Shaping a nanobody against a DUF2247 family protein

How do you cover a patch of protein that is greasy in some places and charged in others? The site before us, on a DUF2247 family protein from Nocardia, is mostly helical, and its aromatic and aliphatic side chains lie among glutamates, aspartates and an arginine. Burying the former is generally favorable, while stripping water from the latter has a price.

Target sequence: MVEKRQFTMPDSFIEQNARLTPRELHRGYVDGWIDAATVVELCVRNVAPDSDPAGVVESLLLLLSDELDKVPDLVDRLVADDQGVWIFLTLAYVGAHPSKFDSILRAVEMLYADFDYPPKMESFVPFMPPPAGATPGVAGIEQRWDEYLQQERELYLDQRSFPTIQR

Starting nanobody: QVQLQESGGGLVQAGGSLRLSCAASGRLPFLNTRGWYRQAPGKERELVATINVFGDTNYADSVRGRFTIARDNAKNTVYLQMNSLNPEDTAVYYCNALATSILSGAKTDYWGQGTQVTVSS

Backbone model:
Amino acid sequence: MVEKRQFTMPDSFIEQNARLTPRELHRGYVDGWIDAATVVELCVRNVAPDSDPAGVVESLLLLLSDELDKVPDLVDRLVADDQGVWIFLTLAYVGAHPSKFDSILRAVEMLYADFDYPPKMESFVPFMPPPAGATPGVAGIEQRWDEYLQQERELYLDQRSFPTIQR
Amino acid sequence: QVQLQESGGGLVQAGGSLRLSCAASGRLPFLNTRGWYRQAPGKERELVATINVFGDTNYADSVRGRFTIARDNAKNTVYLQMNSLNPEDTAVYYCNALATSILSGAKTDYWGQGTQVTVSS
């Protein structure tokens, strides 16, 4: 049974912000972030084969001999992560549609729970303590949320694809 | 600080085509709408085309069907393909980015310096 989510996302938003792998497309459908019509549209235009995710193989090749302590984190990125793109896409969608939510900060808290409390969201979830030395309050949350969105779009779009002509 | 730089303007014969580019230096906020405006001598600056984070485009009626806006997020660049140009398209073309703060909704415009497009009859 597909659980009912706070919202679904259209193909046009996804195409502007990510290039999906087949596993990620499947995860988004099963988890209820996209409907069947959106799956069909994305299959035609927006699915990339699995490849060197985020340049991890390239990063491993460029390591200096005294940088081998970076290998565990880089190798962990070789594991197929089919949920991380949906954390990004849902957070981007909430930020882009403030009028669809009574409180977008509460929507962020609900997404944190929906994805089983992923560490990558902790720095901009309102009820979590801010990182040490970080800007406090709502302004700091906004800054870290925006930085997260930009970093993840680079990962899921820029490093995976070339320019898309808007239809 | 974000700076926008237009390129690709110039002189072209009526019926011809040009492609304008606008590169952004620095980091635009995630929520931004990119666009092109133009100003002909003696006229007010007018909207030409926009493209938002959903990929939705908007065109002025005078250019609909002839101009196409596209964005390349990897290069932080937006393009305006201008086909079937006529002398009334002669203007200085300005690129624009309208950034929106995620929480406050505050809006900030960024503008380029402009590039001249001249269409001869």

Residues are numbered sequentially along each chain, not by an antibody convention. Every structure and every effect on binding here comes from calculation, with no experiment behind it.

At the outset, the nanobody's CDR1 sets Phe30 and Leu31 against the target's helices, CDR2 contributes Phe54, and CDR3 adds Ile102 and Leu103. Framework residues Asn73 and Ala74 also make contact. All substitutions are in the nanobody, and each mutant is compared with the template, the best design up to that point.

We begin with F30L, a far poorer predicted binder. In the template, Phe30 nestles among the target's Phe88, Ala92, Leu149, Gln150 and Arg153, and its backbone hydrogen-bonds to Asp146. The mutant cannot be placed reliably on the target. Leucine is still hydrophobic, so the site probably needs the size or flatness of the ring.

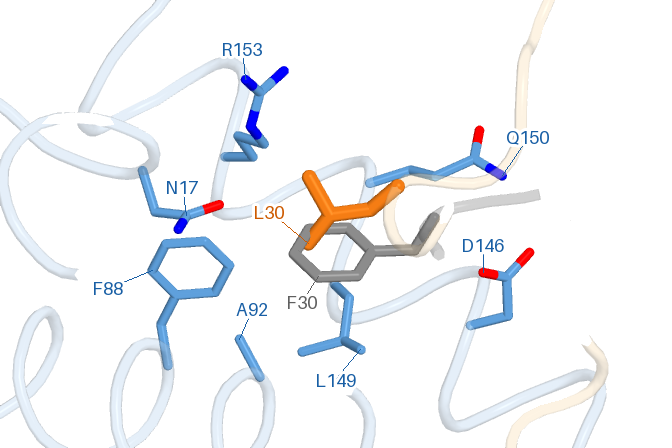
F30L near target Phe88, Leu149 and Arg153, with the old side chain gray, the new one orange and target residues blue. Here and below, any dashes link polar atoms that lie close in one sampled model; a bond that most other predictions lack is treated as absent in the text.

With F54Q and L103K together, the modelled interface deteriorates sharply. Phe54 normally lies against the target's Phe13, Tyr93, Ala96 and His97, and Leu103 against its Ile104, Leu105, Val138, Glu142 and Trp145. No dependable binding geometry emerges for the mutant. A lysine charge among those hydrophobic groups could be costly, but we cannot separate the two substitutions.

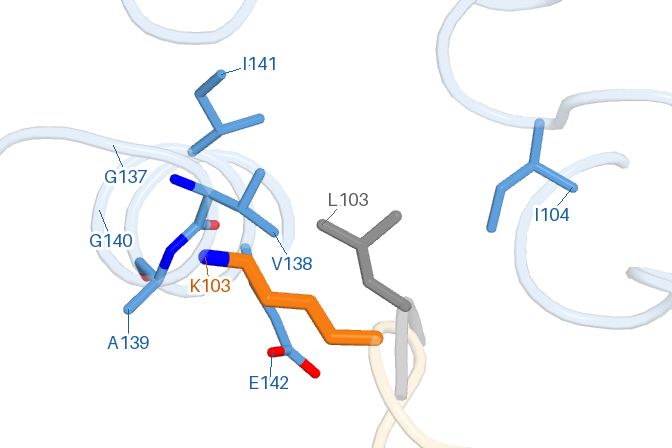
L103K, laid onto the template's pose, near target Ile104, Val138 and Glu142.

Next comes L31W, and the modelled interaction gets stronger. Leu31 reaches only the target's Gly95 and Ala96. Tryptophan keeps these, extends to Ala92, Trp145 and Leu149, and hydrogen-bonds to the Ala92 backbone. An indole offers both a broad surface and an NH donor, which likely explains the gain, even though Ile102 loses touch with target Asp146 and Leu103 with Trp145. This mutant becomes the template.

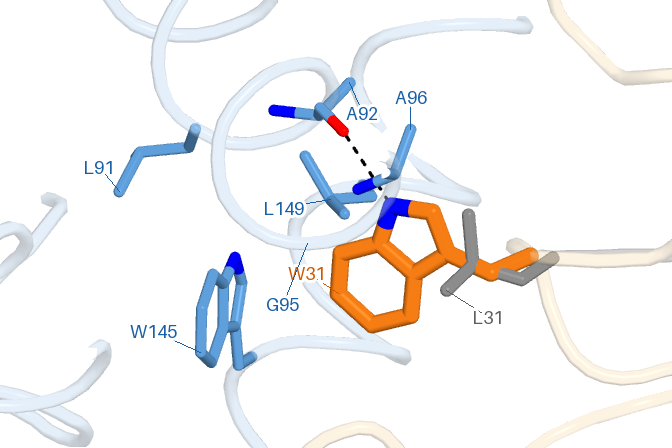
L31W beside target Ala92, Gly95, Ala96, Trp145 and Leu149.

I102E scores below that template. Ile102 rests against the target's Gly95, Glu142 and Trp145, with a backbone hydrogen bond to Glu142. Glutamate gives all this up and meets only Pro98, although Leu103 regains Trp145. Plausibly, an acid is unwelcome beside another acid and makes a poor cover for an aromatic ring.

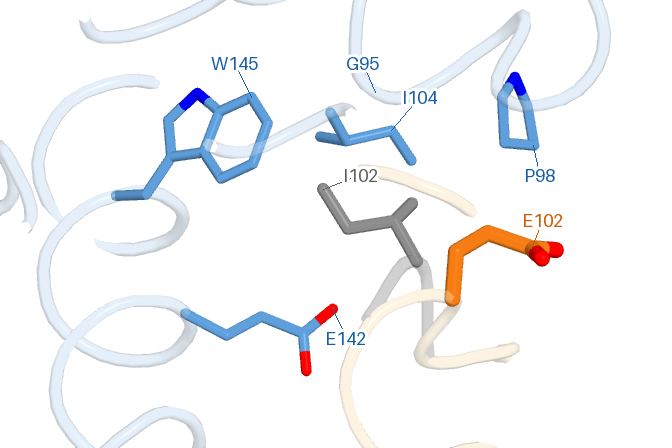
I102E with target Gly95, Pro98, Glu142 and Trp145.

The pair W31T and I102Q is expected to be a much weaker binder. Trp31 and Ile102 both touch the target's Gly95 and Trp145, and with polar residues in their places the complex has no trustworthy arrangement. Losing hydrophobic cover from two sides may be the cause, though the share of each is unknown.

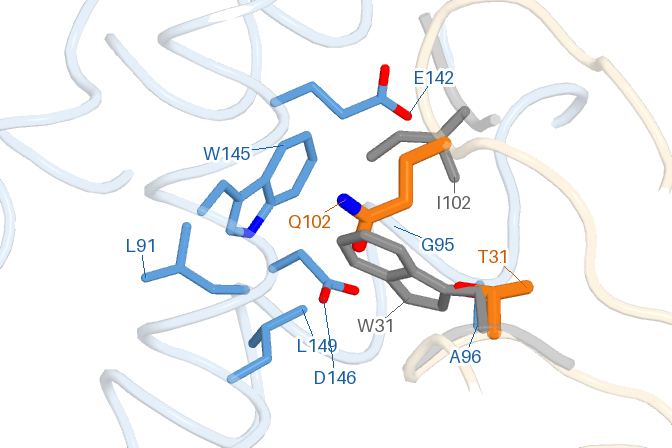
W31T and I102Q around target Gly95, Glu142 and Trp145.

When we make L103F, the modelled interface improves. Phenylalanine retains leucine's contacts with target Ile104, Leu105, Val138 and Glu142 and also reaches Trp145, while the neighboring Ile102 picks up Ile104. This position's backbone hydrogen bond to Glu142 drops out here, so fuller filling of the hydrophobic pocket is the likely benefit. The template now carries L31W and L103F.

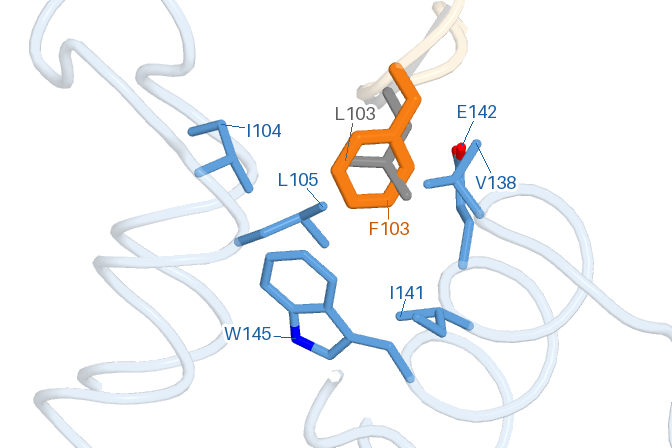
L103F among target Ile104, Leu105, Val138 and Trp145.

F54W scores about level with the template. Like phenylalanine, tryptophan touches the target's Phe13, Tyr93, Ala96 and His97 and makes a backbone hydrogen bond to Ser12. It also reaches Pro10, but the extra surface apparently buys nothing, and we keep Phe54.

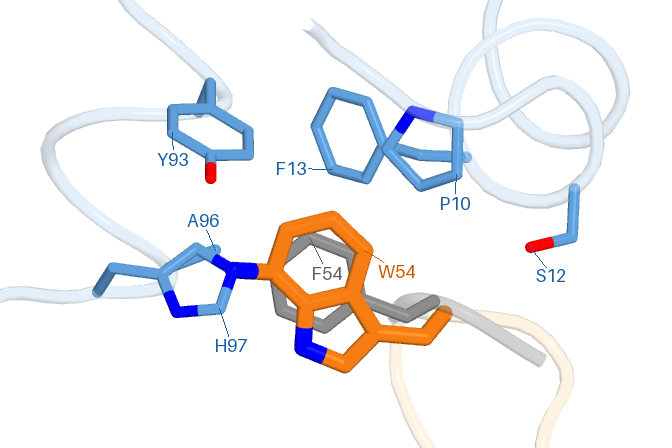
F54W near target Pro10, Phe13, Tyr93 and His97.

Combining V53R with F54I leaves predicted binding essentially unchanged. Position 53 trades the target's Phe13 for Ala96. Ile54 retains Ala96 and His97 but loses Phe13, Tyr93 and the bond to Ser12. Either the ring at 54 matters less than its contacts suggest, or the arginine compensates. Neither substitution is adopted.

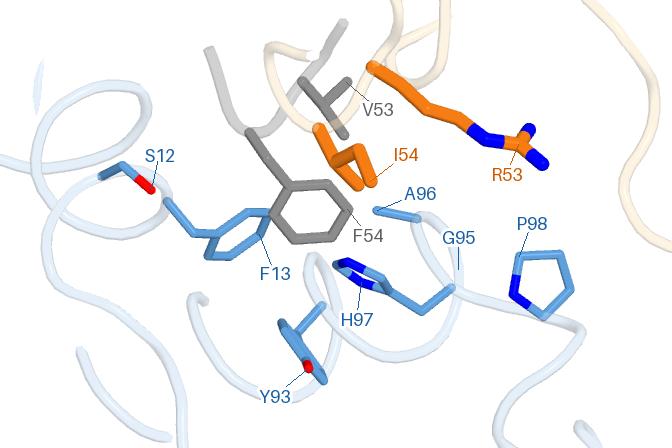
V53R and F54I beside target Phe13, Tyr93, Ala96 and His97.

For P29Y with S101N, the modelled interaction gets much weaker. Pro29 only grazes the target's Asp146 and Gln150, while Ser101 hydrogen-bonds to Glu142. The mutant's position on the target is too uncertain to read contacts from. Removing proline could loosen CDR1, or asparagine could spoil the serine's bond, and we cannot tell which matters.

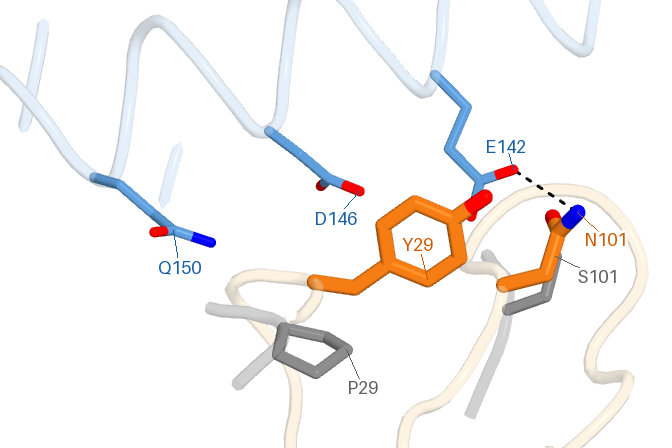
P29Y and S101N with target Glu142, Asp146 and Gln150.

W31N is a poorer predicted binder. Asparagine finds a hydrogen bond to the target backbone, at Gly95 instead of Ala92, and still touches Ala96, but it no longer covers Ala92, Trp145 or Leu149. This suggests that a hydrogen bond alone does not replace the indole's surface.

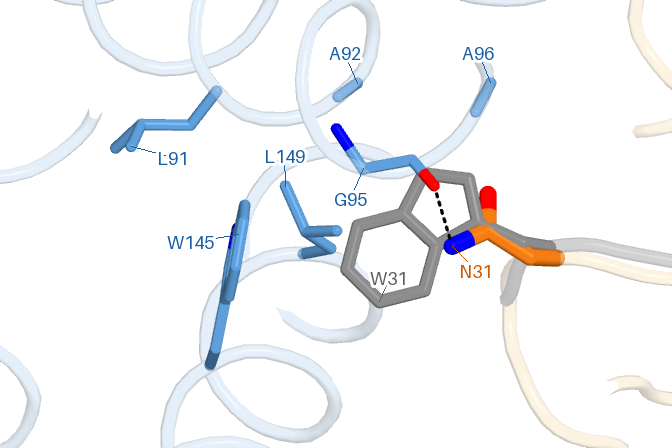
W31N near target Ala92, Gly95, Ala96 and Trp145.

P29R together with F103L also scores below the template. Arg29 forms a salt bridge with the target's Glu142, and Leu103 recovers its backbone bond to that residue but loses Trp145. Trp31 also eases away from Ala92, and Ile102 from Glu142. We have already seen leucine trail phenylalanine at 103, so the reversal may account for the drop, and the salt bridge does not rescue it.

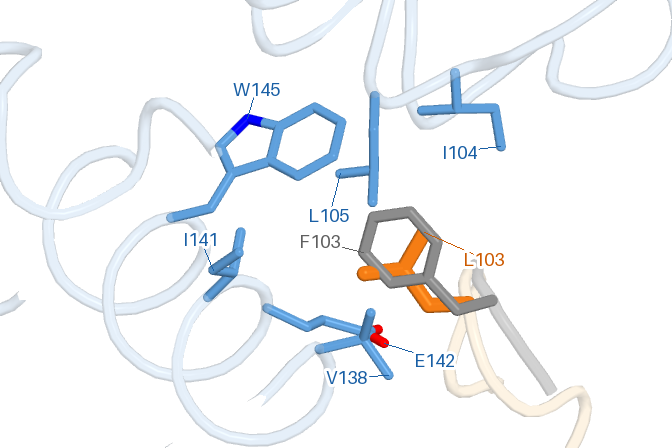
F103L among target Ile104, Leu105, Val138 and Trp145.

Now take W31N with F54D, for which the modelled interaction holds roughly steady. Asn31 keeps only its bond to the target's Gly95 backbone. Asp54 gives up the ring's nonpolar contacts, preserves the backbone bond to Ser12 and gains a hydrogen bond to His97, while Val53 picks up Ala96. Since W31N alone is a setback, F54D appears to make up the difference, perhaps by pairing its carboxylate with the histidine. The template stays as it is.

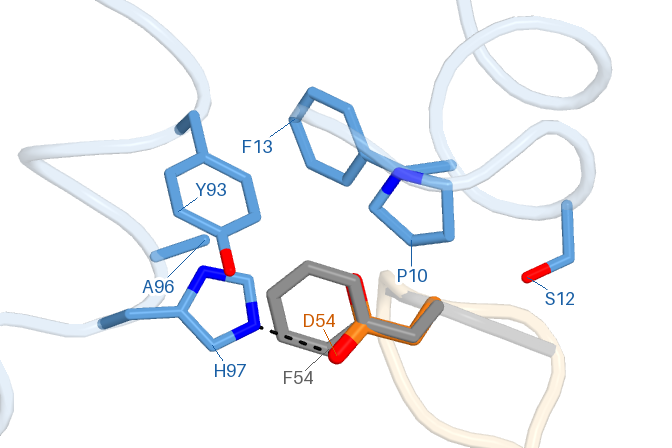
F54D near target Ser12, Phe13 and His97.

The mutant bearing F30R and V53L scores far below the template. It removes the ring seated among the target's Phe88, Ala92, Leu149 and Arg153, and alters the valine touching Phe13. No credible complex results. Given F30L, I suspect position 30, where arginine would also bring a positive charge close to Arg153, but this pair does not prove it.

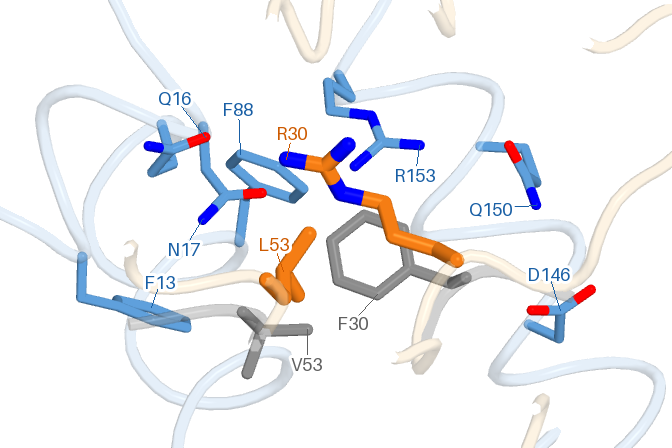
F30R and V53L, laid onto the template's pose, near target Phe13, Phe88 and Arg153.

V53L paired with F54E is expected to be a stronger binder. Leu53 only brushes the target's Phe13, Gln16, Asn17 and Ala96. Glu54 loses Tyr93, Ala96 and the Ser12 bond, yet stays against Phe13 and His97 and hydrogen-bonds to the histidine. In the framework, Asn73 gains a hydrogen bond to target Asn17, while Arg71 leaves Gln16. The echo of Asp54 points toward the acid, although neither substitution is tested alone. Both enter the template, and V53L looks less suspect in the preceding mutant.

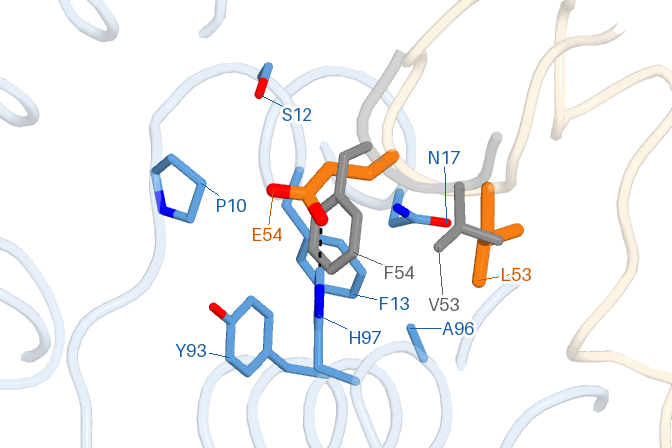
V53L and F54E with target Phe13, Asn17 and His97.

With F30W, the modelled interface deteriorates. Tryptophan keeps the target's Phe88, Ala92, Leu149 and Arg153 and the backbone bond to Asp146, but loses Gln150. Framework Asn73 and Asn76 gain hydrogen bonds to Arg153, so the contacts do not readily explain the decline. The larger ring may simply fit less comfortably, and Phe30 stays.

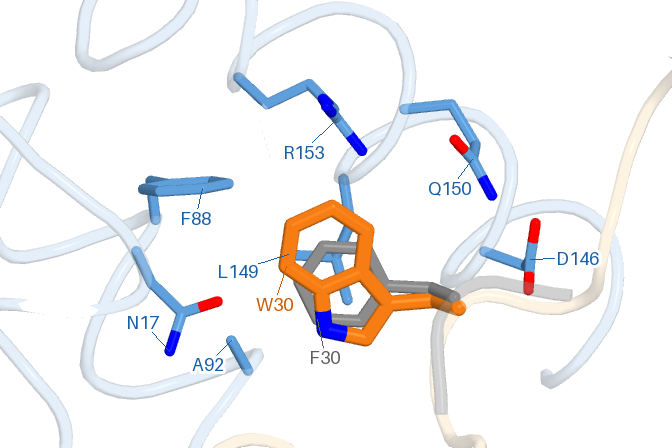
F30W among target Phe88, Ala92, Leu149 and Arg153.

The best design therefore carries L31W, V53L, F54E and L103F. It is a far better predicted binder than the starting nanobody, though its modelled interface is only moderately certain.

Final nanobody: QVQLQESGGGLVQAGGSLRLSCAASGRLPFWNTRGWYRQAPGKERELVATINLEGDTNYADSVRGRFTIARDNAKNTVYLQMNSLNPEDTAVYYCNALATSIFSGAKTDYWGQGTQVTVSS

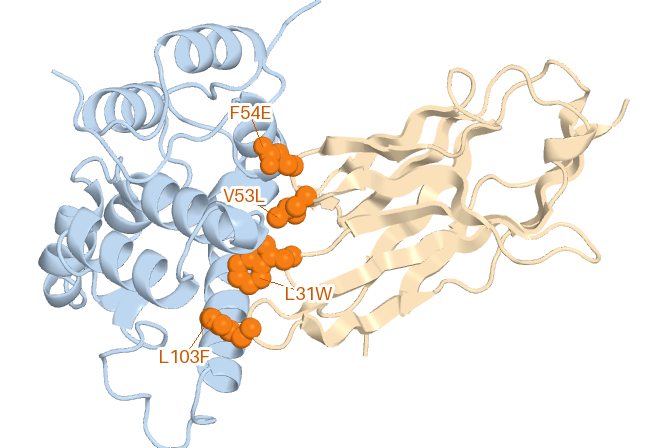
The whole final complex, target in pale blue and nanobody in pale orange, with side chains that differ from the start as orange spheres.

So what does this target want? The predictions favor a hydrophobic core supplied by CDR1 and CDR3. At nanobody position 30 they prefer phenylalanine, set against target Phe88 and Leu149, over both leucine and tryptophan. Around the target's Trp145 they favor tryptophan at 31, which also bonds to the Ala92 backbone, isoleucine at 102, and phenylalanine at 103 to fill the pocket by Ile104, Leu105 and Val138.

Position 54 is more permissive, and the predictions lean toward an acid that can hydrogen-bond to the target's His97, with leucine beside it at 53 in the best design. They give no encouragement to replacing Pro29 or Ser101, the latter a partner of target Glu142, although both are changed only in pairs. Above all, they argue against polar or charged side chains at 30, 31, 102 and 103, and against assuming that a bigger ring or an extra salt bridge will help.